Q: What surface does this nanobody cover on its target, the ferredoxin subunit of 3-phenylpropionate/cinnamic acid dioxygenase?

Target: MTAESSSENTRWVRVCAVGDLDDDDAVRLDSRPPVSVFRSNGEYFCVDDTCTHETYSLADGWIENCVVECPLHMAKFCLRTGRPLNPPATTAVGTHPVRIEGGDIHVGLPDSYELKEGARSGTA

Starting nanobody: DVQLVESGGGLVQPGGSLRLSCAASESFFSLFKMAWYRQGPGEQRELVAVIGPLGTTEYADSVKGRFTISRDNAKNMVYLLMSNLRPEDTAVYYCNRLRRGPWGQGTQVTVSS

Predicted complex (target, then binder):
């Protein structure tokens, strides 16, 4: 039996319909750790929702040009890489793959992420 | 198919207060930023306040210090507490996601002596 990339134990979770998320907006999943899906310039990104400097939500932040600014207007993160672009943040947020299937947005989360009832895996 | 219903408007004197309510029919709205907008007679609709899913707020300069947006995600409610009201706050107030329309009926606020 051969080992494949699926040995990373990634679970694909349906988030919402593509039409539910506009450019420069976000949808927050109540997973643990929480993650959020962002849309900017027609591209989709998923990152851990907790700012690495403080416990603020990145989904609460300002989004423009594939960058999210933490609610205190002090730290920006690249949505593509999760890396901070300026102080006070110095540590990247985790990123997760996004897949569009059948008109729905899905994200790939590690098995270690706990799903709450509102972040159901592919079910209503 | 009514998704968001605004209420709480009315006639108040300058310096008075009102609390607007926005009732969402589904908890789906708790996952997104929500906003209050207003449109005065013959004016463009303008953004008044924004609140994120975890409660971070932002305000238009014209209402900072006087208005407070809040939300109760367990009840699917968004609120706008308006204090020290002025005649220029007279408008129809709308609640929606932080994106354009569709718009509901809104709730009329009239500040007049």
């Amino acid at each position: 039996m051969t080992a494949e990339s699926s040995s990373e134990n990634t679970r694909w979770v349906r988030v919402c319909a593509v039409g539910d998320l506009d450019d420069d907006d976000a949808v927050r999943l109540d997973s643990r750790p929480p993650v959020s899906v962002f849309r900017s310039n027609g591209e989709y990104f998923c990152v851990d929702d907790t700012c690495t400097h403080e416990t603020y939500s990145l989904a609460d932040g300002w989004i423009e040009n594939c960058v999210v600014e933490c609610p205190l207007h002090m730290a920006k993160f690249c949505l593509r890489t999760g890396r901070p672009l300026n102080p006070p943040a110095t540590t990247a947020v985790g990123t997760h793959p996004v897949r569009i299937e059948g008109g729905d947005i899905h994200v790939g989360l590690p098995d270690s992420y706990e799903l709450k009832e509102g972040a159901r895996s592919g079910t209503a | 198919d009514v998704q968001l219903v605004e209420s709480g408007g009315g006639l108040v004197q300058p310096g008075g207060s009102l609390r607007l309510s926005c009732a969402a029919s589904e908890s789906f709205f708790s996952l997104f930023k929500m906003a209050w907008y207003r449109q005065g007679p013959g004016e463009q609709r303008e953004l008044v306040a924004v609140i994120g899913p975890l409660g971070t707020t932002e305000y238009a300069d014209s209402v900072k210090g006087r208005f407070t947006i809040s939300r109760d995600n367990a009840k699917n409610m968004v609120y706008l507490l308006m204090s020290n009201l002025r005649p220029e706050d007279t408008a129809v107030y709308y609640c929606n996601r932080l994106r354009r329309g569709p718009w509901g009926q809104g709730t009329q606020v009239t500040v007049s002596s």

A: It covers a largely acidic patch. CDR1 lies along the target strand carrying Val27 and Arg28, CDR2 surrounds the target's helical Asp60, and CDR3 reaches target Asp20 and Asp25. Numbering runs sequentially along each chain and follows no antibody scheme. All structures and binding changes here are computed, with no measurement to confirm them.

Q: Round 1 makes Phe32Lys+Pro53Phe in the nanobody. What happens?

A: The pair is predicted to be severely damaging. Phe32 in CDR1 rests on target Val27, and Pro53 in CDR2 fits against target Arg28, Ala59 and Asp60. The variant has no reliable pose, so its contacts are unknown, and neither mutation can be singled out.

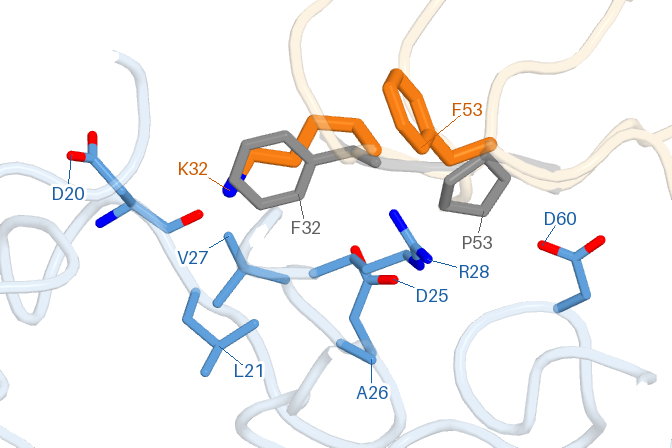
Phe32Lys+Pro53Phe overlaid on the earlier pose near target Val27, Arg28 and Asp60, with old side chains gray, new ones orange and target residues blue. Here and below, any dashes link polar atoms that lie close in one sampled model; the discussion ignores those that don't recur across predictions.

Q: What about Phe32Leu alone in round 2?

A: The modelled interaction gets much weaker. Leucine is hydrophobic too, but its placement is uncertain. Greasiness alone apparently does not secure a fit against target Val27.

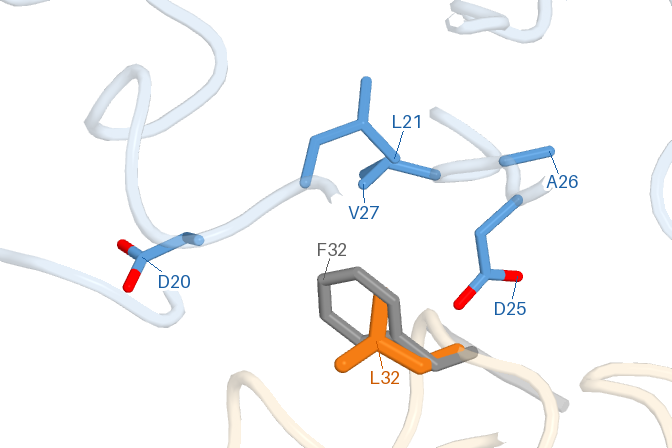
Phe32Leu beside target Ala26 and Val27.

Q: How does Gly52Asp fare in round 3?

A: It is predicted to diminish binding sharply. This CDR2 glycine only grazes target Asp60. No dependable pose emerges, but aspartate would plausibly add both crowding and a repelling charge.

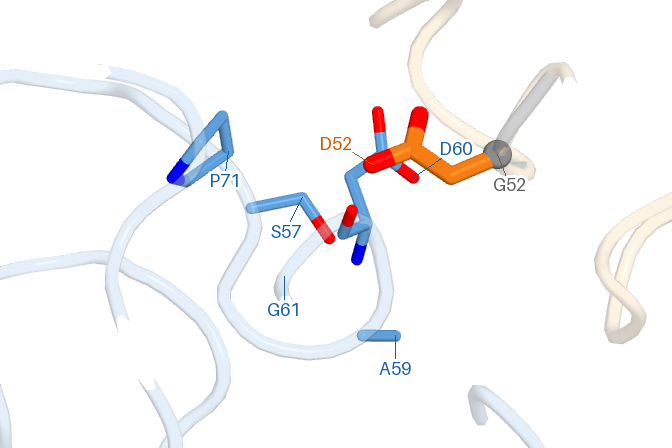
Gly52Asp overlaid on the earlier pose near target Asp60 and Gly61.

Q: Round 4 combines Lys33Leu+Arg99Lys. What follows?

A: Predicted binding falls steeply, leaving no trustworthy pose. Lys33 in CDR1 lies against target Asp60 and hydrogen-bonds to the backbone of target Gly61, which leucine's side chain cannot do. Arg99 in CDR3 merely brushes target Asp22. This round cannot separate the two effects.

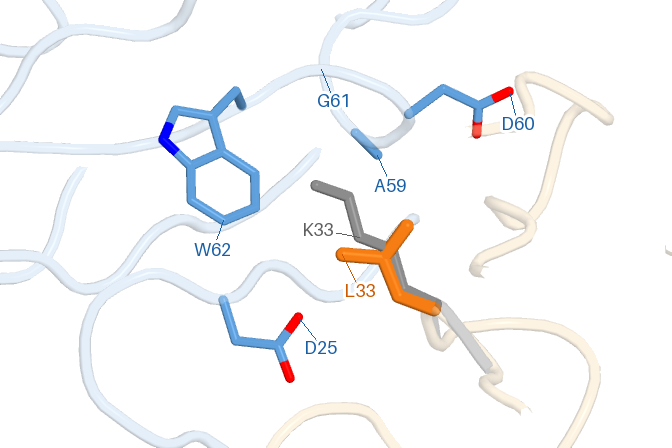
Lys33Leu overlaid on the earlier pose near target Asp60 and Gly61.

Q: And Phe28Ile in round 5?

A: It is predicted to be damaging. The CDR1 ring leans on target Asp20. Isoleucine may cover less of that surface in this design, though the variant's pose is too uncertain to tell.

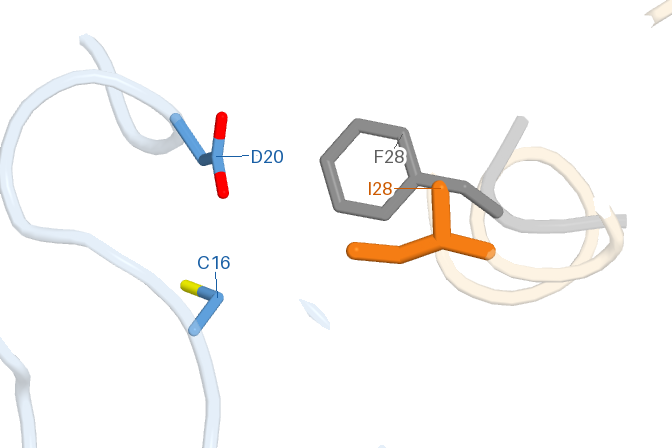
Phe28Ile near target Cys16 and Asp20.

Q: What does Phe28Leu+Phe32Tyr do in round 6?

A: The modelled interaction becomes far weaker. The original rings touch target Asp20 and Val27, respectively. With both changed and no credible pose, the cause stays open.

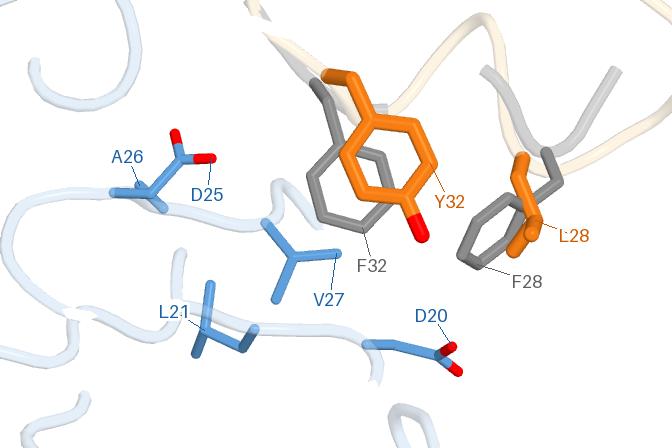
Phe28Leu+Phe32Tyr overlaid on the earlier pose near target Asp20 and Val27.

Q: Round 7 tries Gly52Asn. What is the result?

A: It is predicted to be very damaging, with no settled pose. Asparagine is neutral, so repulsion from target Asp60 cannot explain both mutations here. More likely, the loop needs glycine's small size or backbone freedom.

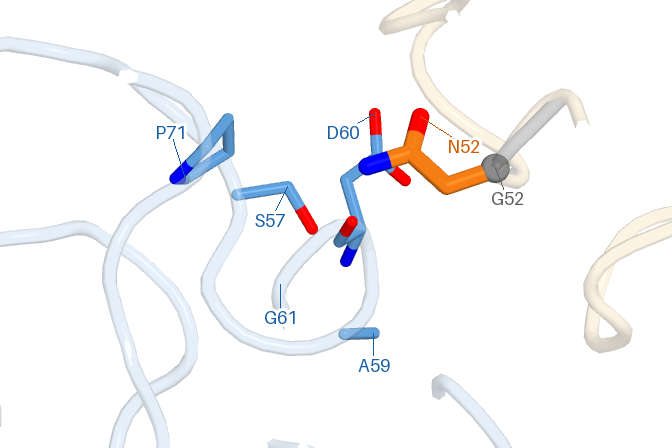
Gly52Asn overlaid on the earlier pose near target Ala59 and Asp60.

Q: What comes of Thr56Arg in round 8?

A: It is predicted to diminish binding. Thr56 in CDR2 hydrogen-bonds to target Asp60 through both backbone and side chain, and nestles against it and target Pro71. Arginine cannot be placed with confidence, and may be too long despite its complementary charge.

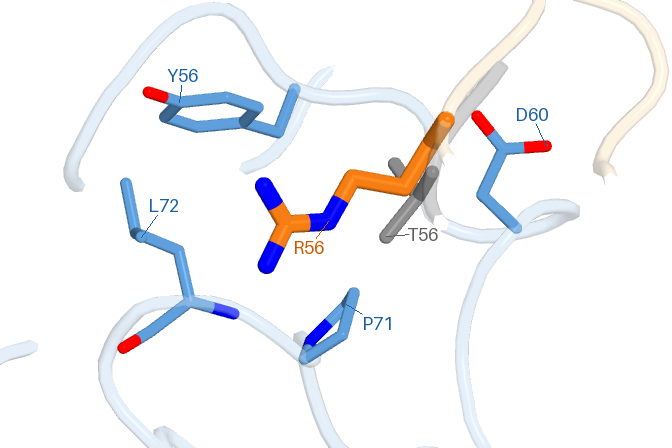
Thr56Arg near target Asp60 and Pro71.

Q: How about Leu54Thr in round 9?

A: It is predicted to boost binding and enters the working design. Like leucine, threonine at this CDR2 position touches target Arg28 and Ser57 and makes a backbone hydrogen bond to target Asp60. Its hydroxyl adds another bond to that carboxylate, which probably explains the gain.

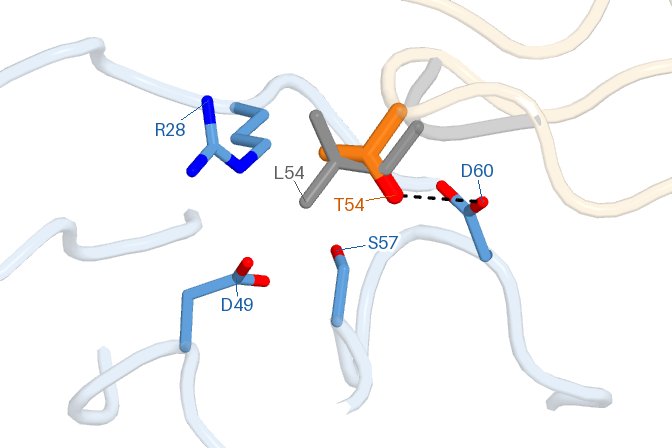
Leu54Thr among target Arg28, Ser57 and Asp60.

Q: Round 10 brings Gly52Asn+Thr54Trp. How does it compare?

A: The modelled interaction is much weaker than the working design's, and the pose is unresolved. Tryptophan removes the hydroxyl that bonds to target Asp60, but Gly52Asn is already harmful alone, so tryptophan's share is unknown.

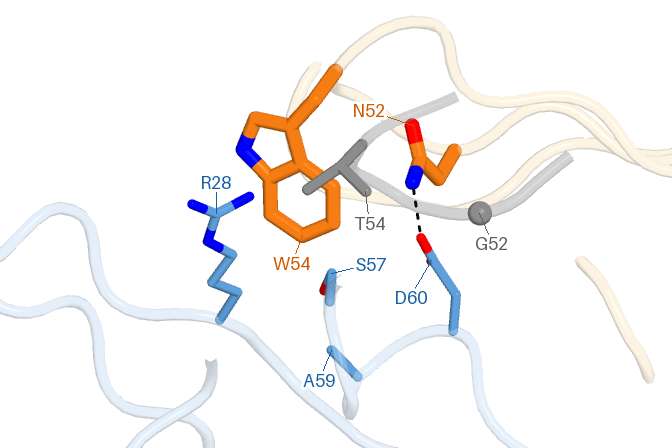
Gly52Asn+Thr54Trp near target Arg28, Ser57 and Asp60.

Q: What happens with Phe32Tyr+Pro53Trp in round 11?

A: Together they are predicted to be highly damaging. In the working design, Phe32 touches target Ala26 and Val27, while Pro53 sits against target Arg28, Ala59 and Asp60. Either larger residue might crowd its site, but no reliable pose shows which.

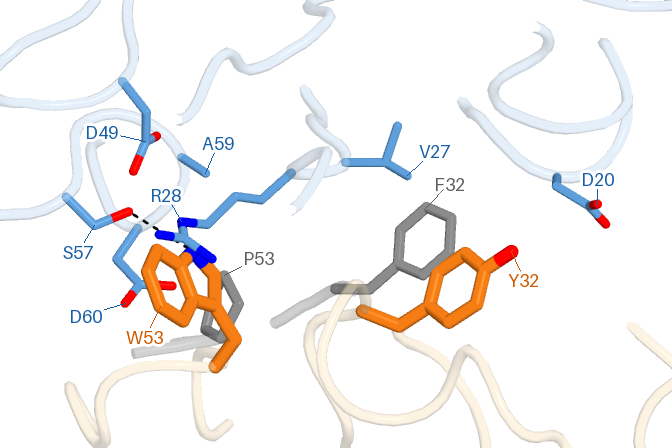
Phe32Tyr+Pro53Trp near target Val27, Arg28 and Asp60.

Q: And Leu31Ile in round 12?

A: It is predicted to diminish binding greatly. This CDR1 position keeps its backbone-to-backbone hydrogen bond with target Arg28 but loses contact with target Val27. Branching closer to the backbone probably leaves isoleucine the wrong shape to lie on that valine.

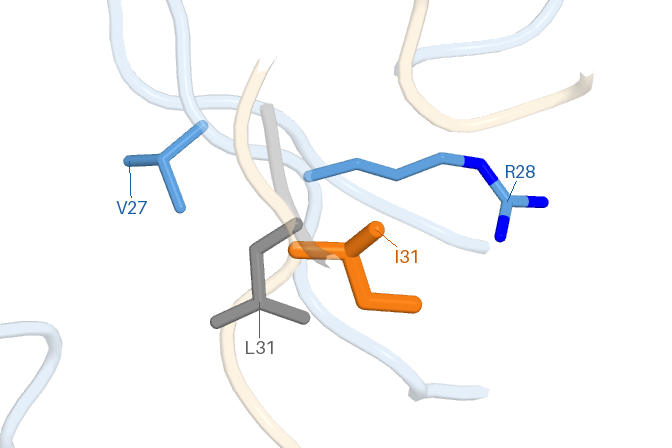
Leu31Ile beside target Val27 and Arg28.

Q: What does Pro53Glu do in round 13?

A: The modelled interaction weakens drastically, and no convincing pose remains. Proline's compact ring fits against target Arg28, Ala59 and Asp60. Glutamate may loosen the loop and repel that aspartate. Both aromatic replacements also appear in damaging pairs, hinting that shape matters.

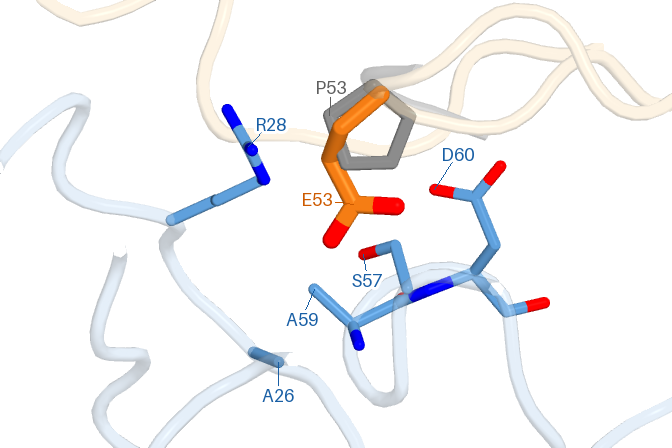
Pro53Glu overlaid on the earlier pose near target Arg28, Ala59 and Asp60.

Q: Round 14 makes Leu98Tyr. What is the outcome?

A: It is predicted to be advantageous and joins Thr54 in the working design. Leu98 in CDR3 has no lasting contact with the target, whereas tyrosine reaches target Trp62, a good partner for an aromatic ring. Nanobody Arg100 also gains a hydrogen bond to the backbone of target Gly19, so some benefit may be indirect.

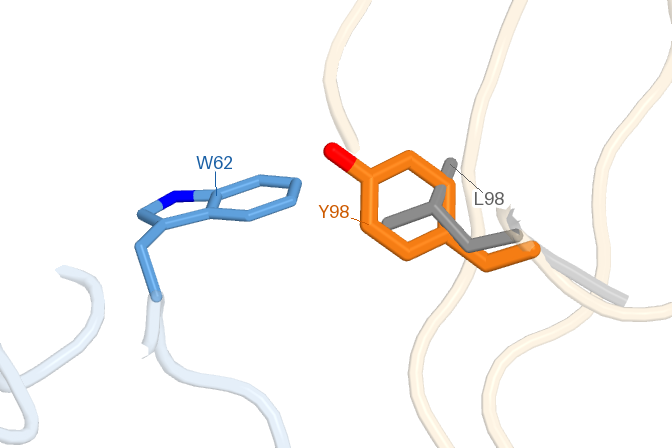
Leu98Tyr beside target Trp62.

Q: How does Leu31Arg+Phe32Val fare in round 15?

A: The modelled interaction gets stronger, and both mutations are carried forward. Arg31 keeps leucine's contact with target Val27 and its backbone bond to target Arg28, and now also lies against that arginine. Val32 still touches target Val27 but gives up target Ala26. Nanobody Phe28 gains contacts with target Cys16 and Val27, suggesting that CDR1 settles differently. Neither mutation appears alone, so the credit belongs to the pair.

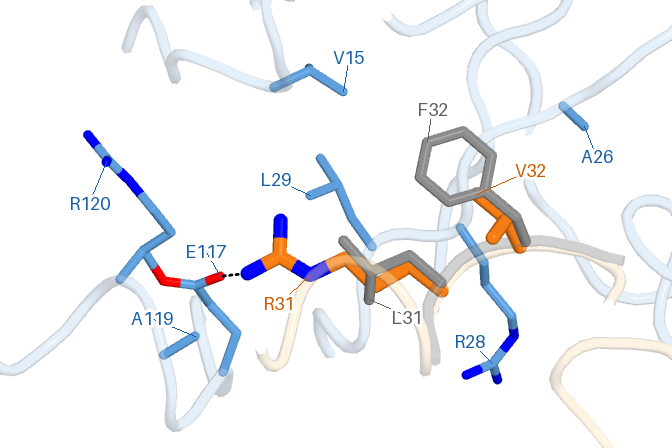
Leu31Arg+Phe32Val near target Ala26, Arg28 and Leu29.

Q: What about Arg97His in round 16?

A: It is predicted to be strongly damaging. Arg97 in CDR3 forms a salt bridge with target Asp25 and a hydrogen bond to the backbone of target Asp20. Histidine, shorter and mostly neutral, manages only a hydrogen bond to target Asp25, and nanobody Thr56 loses touch with target Pro71. The site seems to need both reach and positive charge.

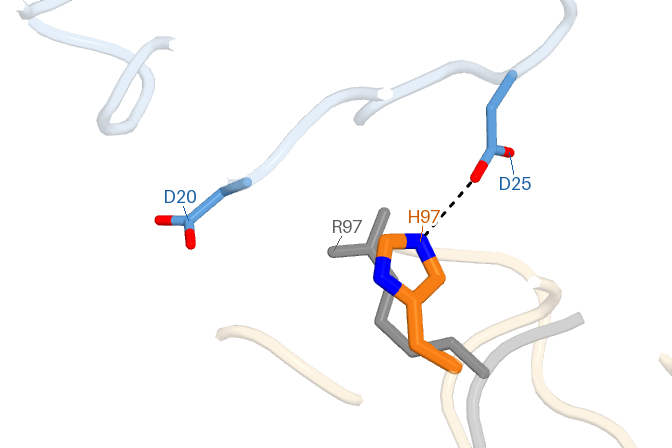
Arg97His near target Asp20 and Asp25.

Q: Round 17 tries Thr56Asn. What follows?

A: It is predicted to be tolerated, with about the same binding, and Thr56 stays. Asparagine loses the side-chain hydrogen bond to target Asp60 but keeps the backbone bond and the contacts with target Asp60 and Pro71. Taken with the arginine result, this suggests that modest size matters more than the hydroxyl.

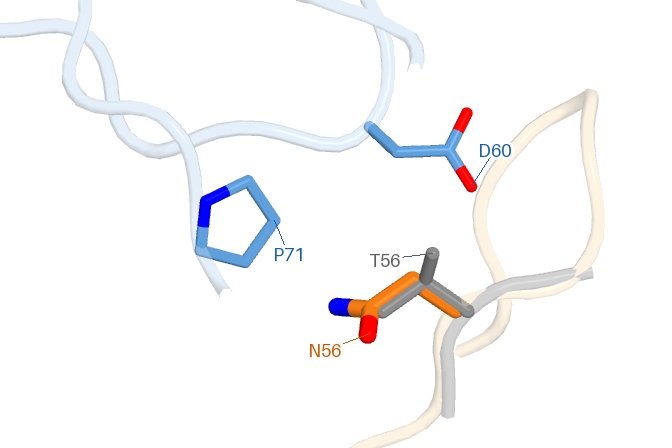
Thr56Asn beside target Asp60 and Pro71.

Q: What does Lys33Leu do alone in round 18?

A: It is predicted to diminish binding severely, so it needs no help from Arg99Lys to do harm. The pose is uncertain, but leucine offers neither a hydrogen bond to target Gly61 nor a positive charge beside target Asp60.

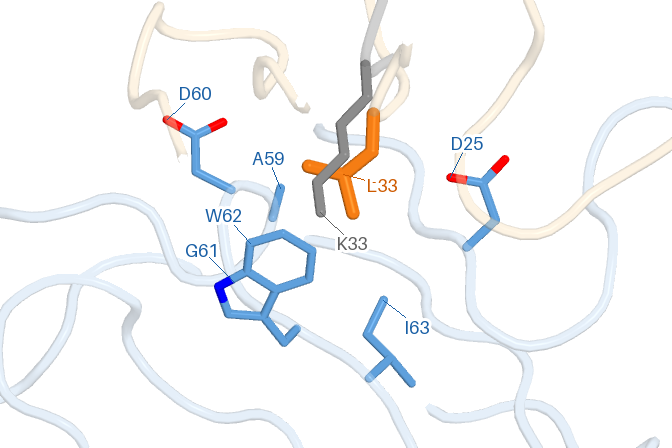
Lys33Leu overlaid near target Asp60, Gly61 and Trp62.

Q: Round 19 makes Phe28Ile in the present working design. How does it fare?

A: Here it is predicted to be tolerated, with no real gain, so Phe28 stays. Isoleucine keeps the contacts with target Asp20 and Val27 and loses the one with target Cys16. The same mutation is damaging in round 5, so its effect evidently depends on the rest of the binder.

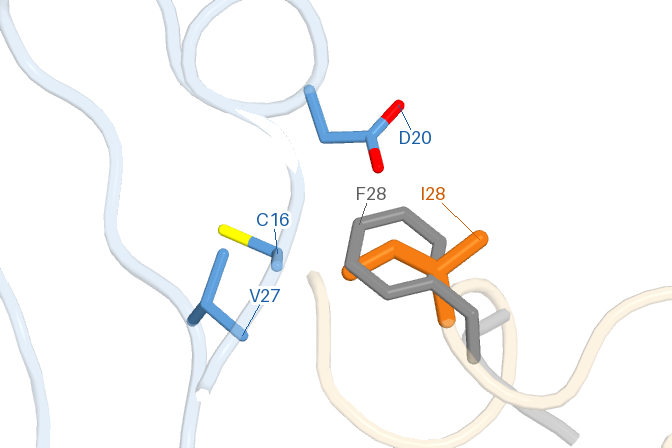
Phe28Ile near target Cys16, Asp20 and Val27.

Q: Which design is best overall?

A: The working design from round 15, carrying Leu31Arg+Phe32Val+Leu54Thr+Leu98Tyr. It has a confidently modelled interface and is predicted to bind far better than the starting nanobody.

Its sequence: DVQLVESGGGLVQPGGSLRLSCAASESFFSRVKMAWYRQGPGEQRELVAVIGPTGTTEYADSVKGRFTISRDNAKNMVYLLMSNLRPEDTAVYYCNRYRRGPWGQGTQVTVSS

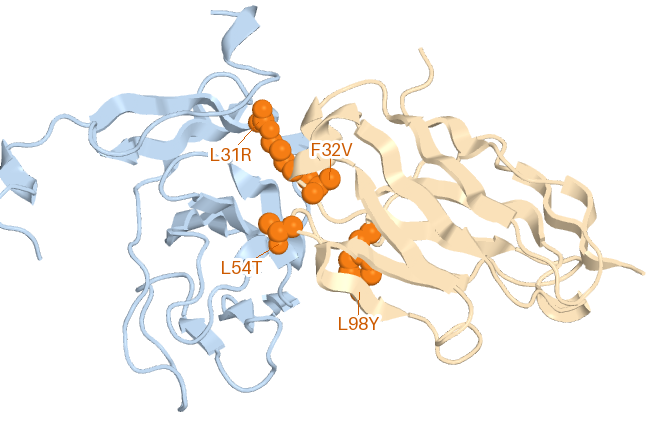
The whole final complex, with the target pale blue, the binder pale orange and side chains that differ from the start as orange spheres.

Q: What does this target want from a binder?

A: The predictions favor a compact CDR2 around target Asp60: glycine at 52, proline at 53, backbone hydrogen bonds from 54 through 56, a threonine hydroxyl at 54, and a small polar residue at 56.

They also favor long, positive side chains at the acidic surface. Lys33 reaches target Asp60 and Gly61, Arg97 pairs with target Asp25, and in the final model Arg100 pairs with target Asp22. Tyrosine at 98 extends the interface onto target Trp62, which nanobody Glu58 also touches.

Along target Val27 and Arg28, the favored combination is Arg31 with Val32, supported by a hydrophobic phenylalanine or isoleucine at 28.

The predictions argue against adding a side chain at 52, glutamate at 53, arginine at 56, and giving up Lys33 or Arg97. Even mild-looking swaps such as Leu31Ile and Phe32Leu are costly in the models, so CDR1 residues are best judged together with their neighbors.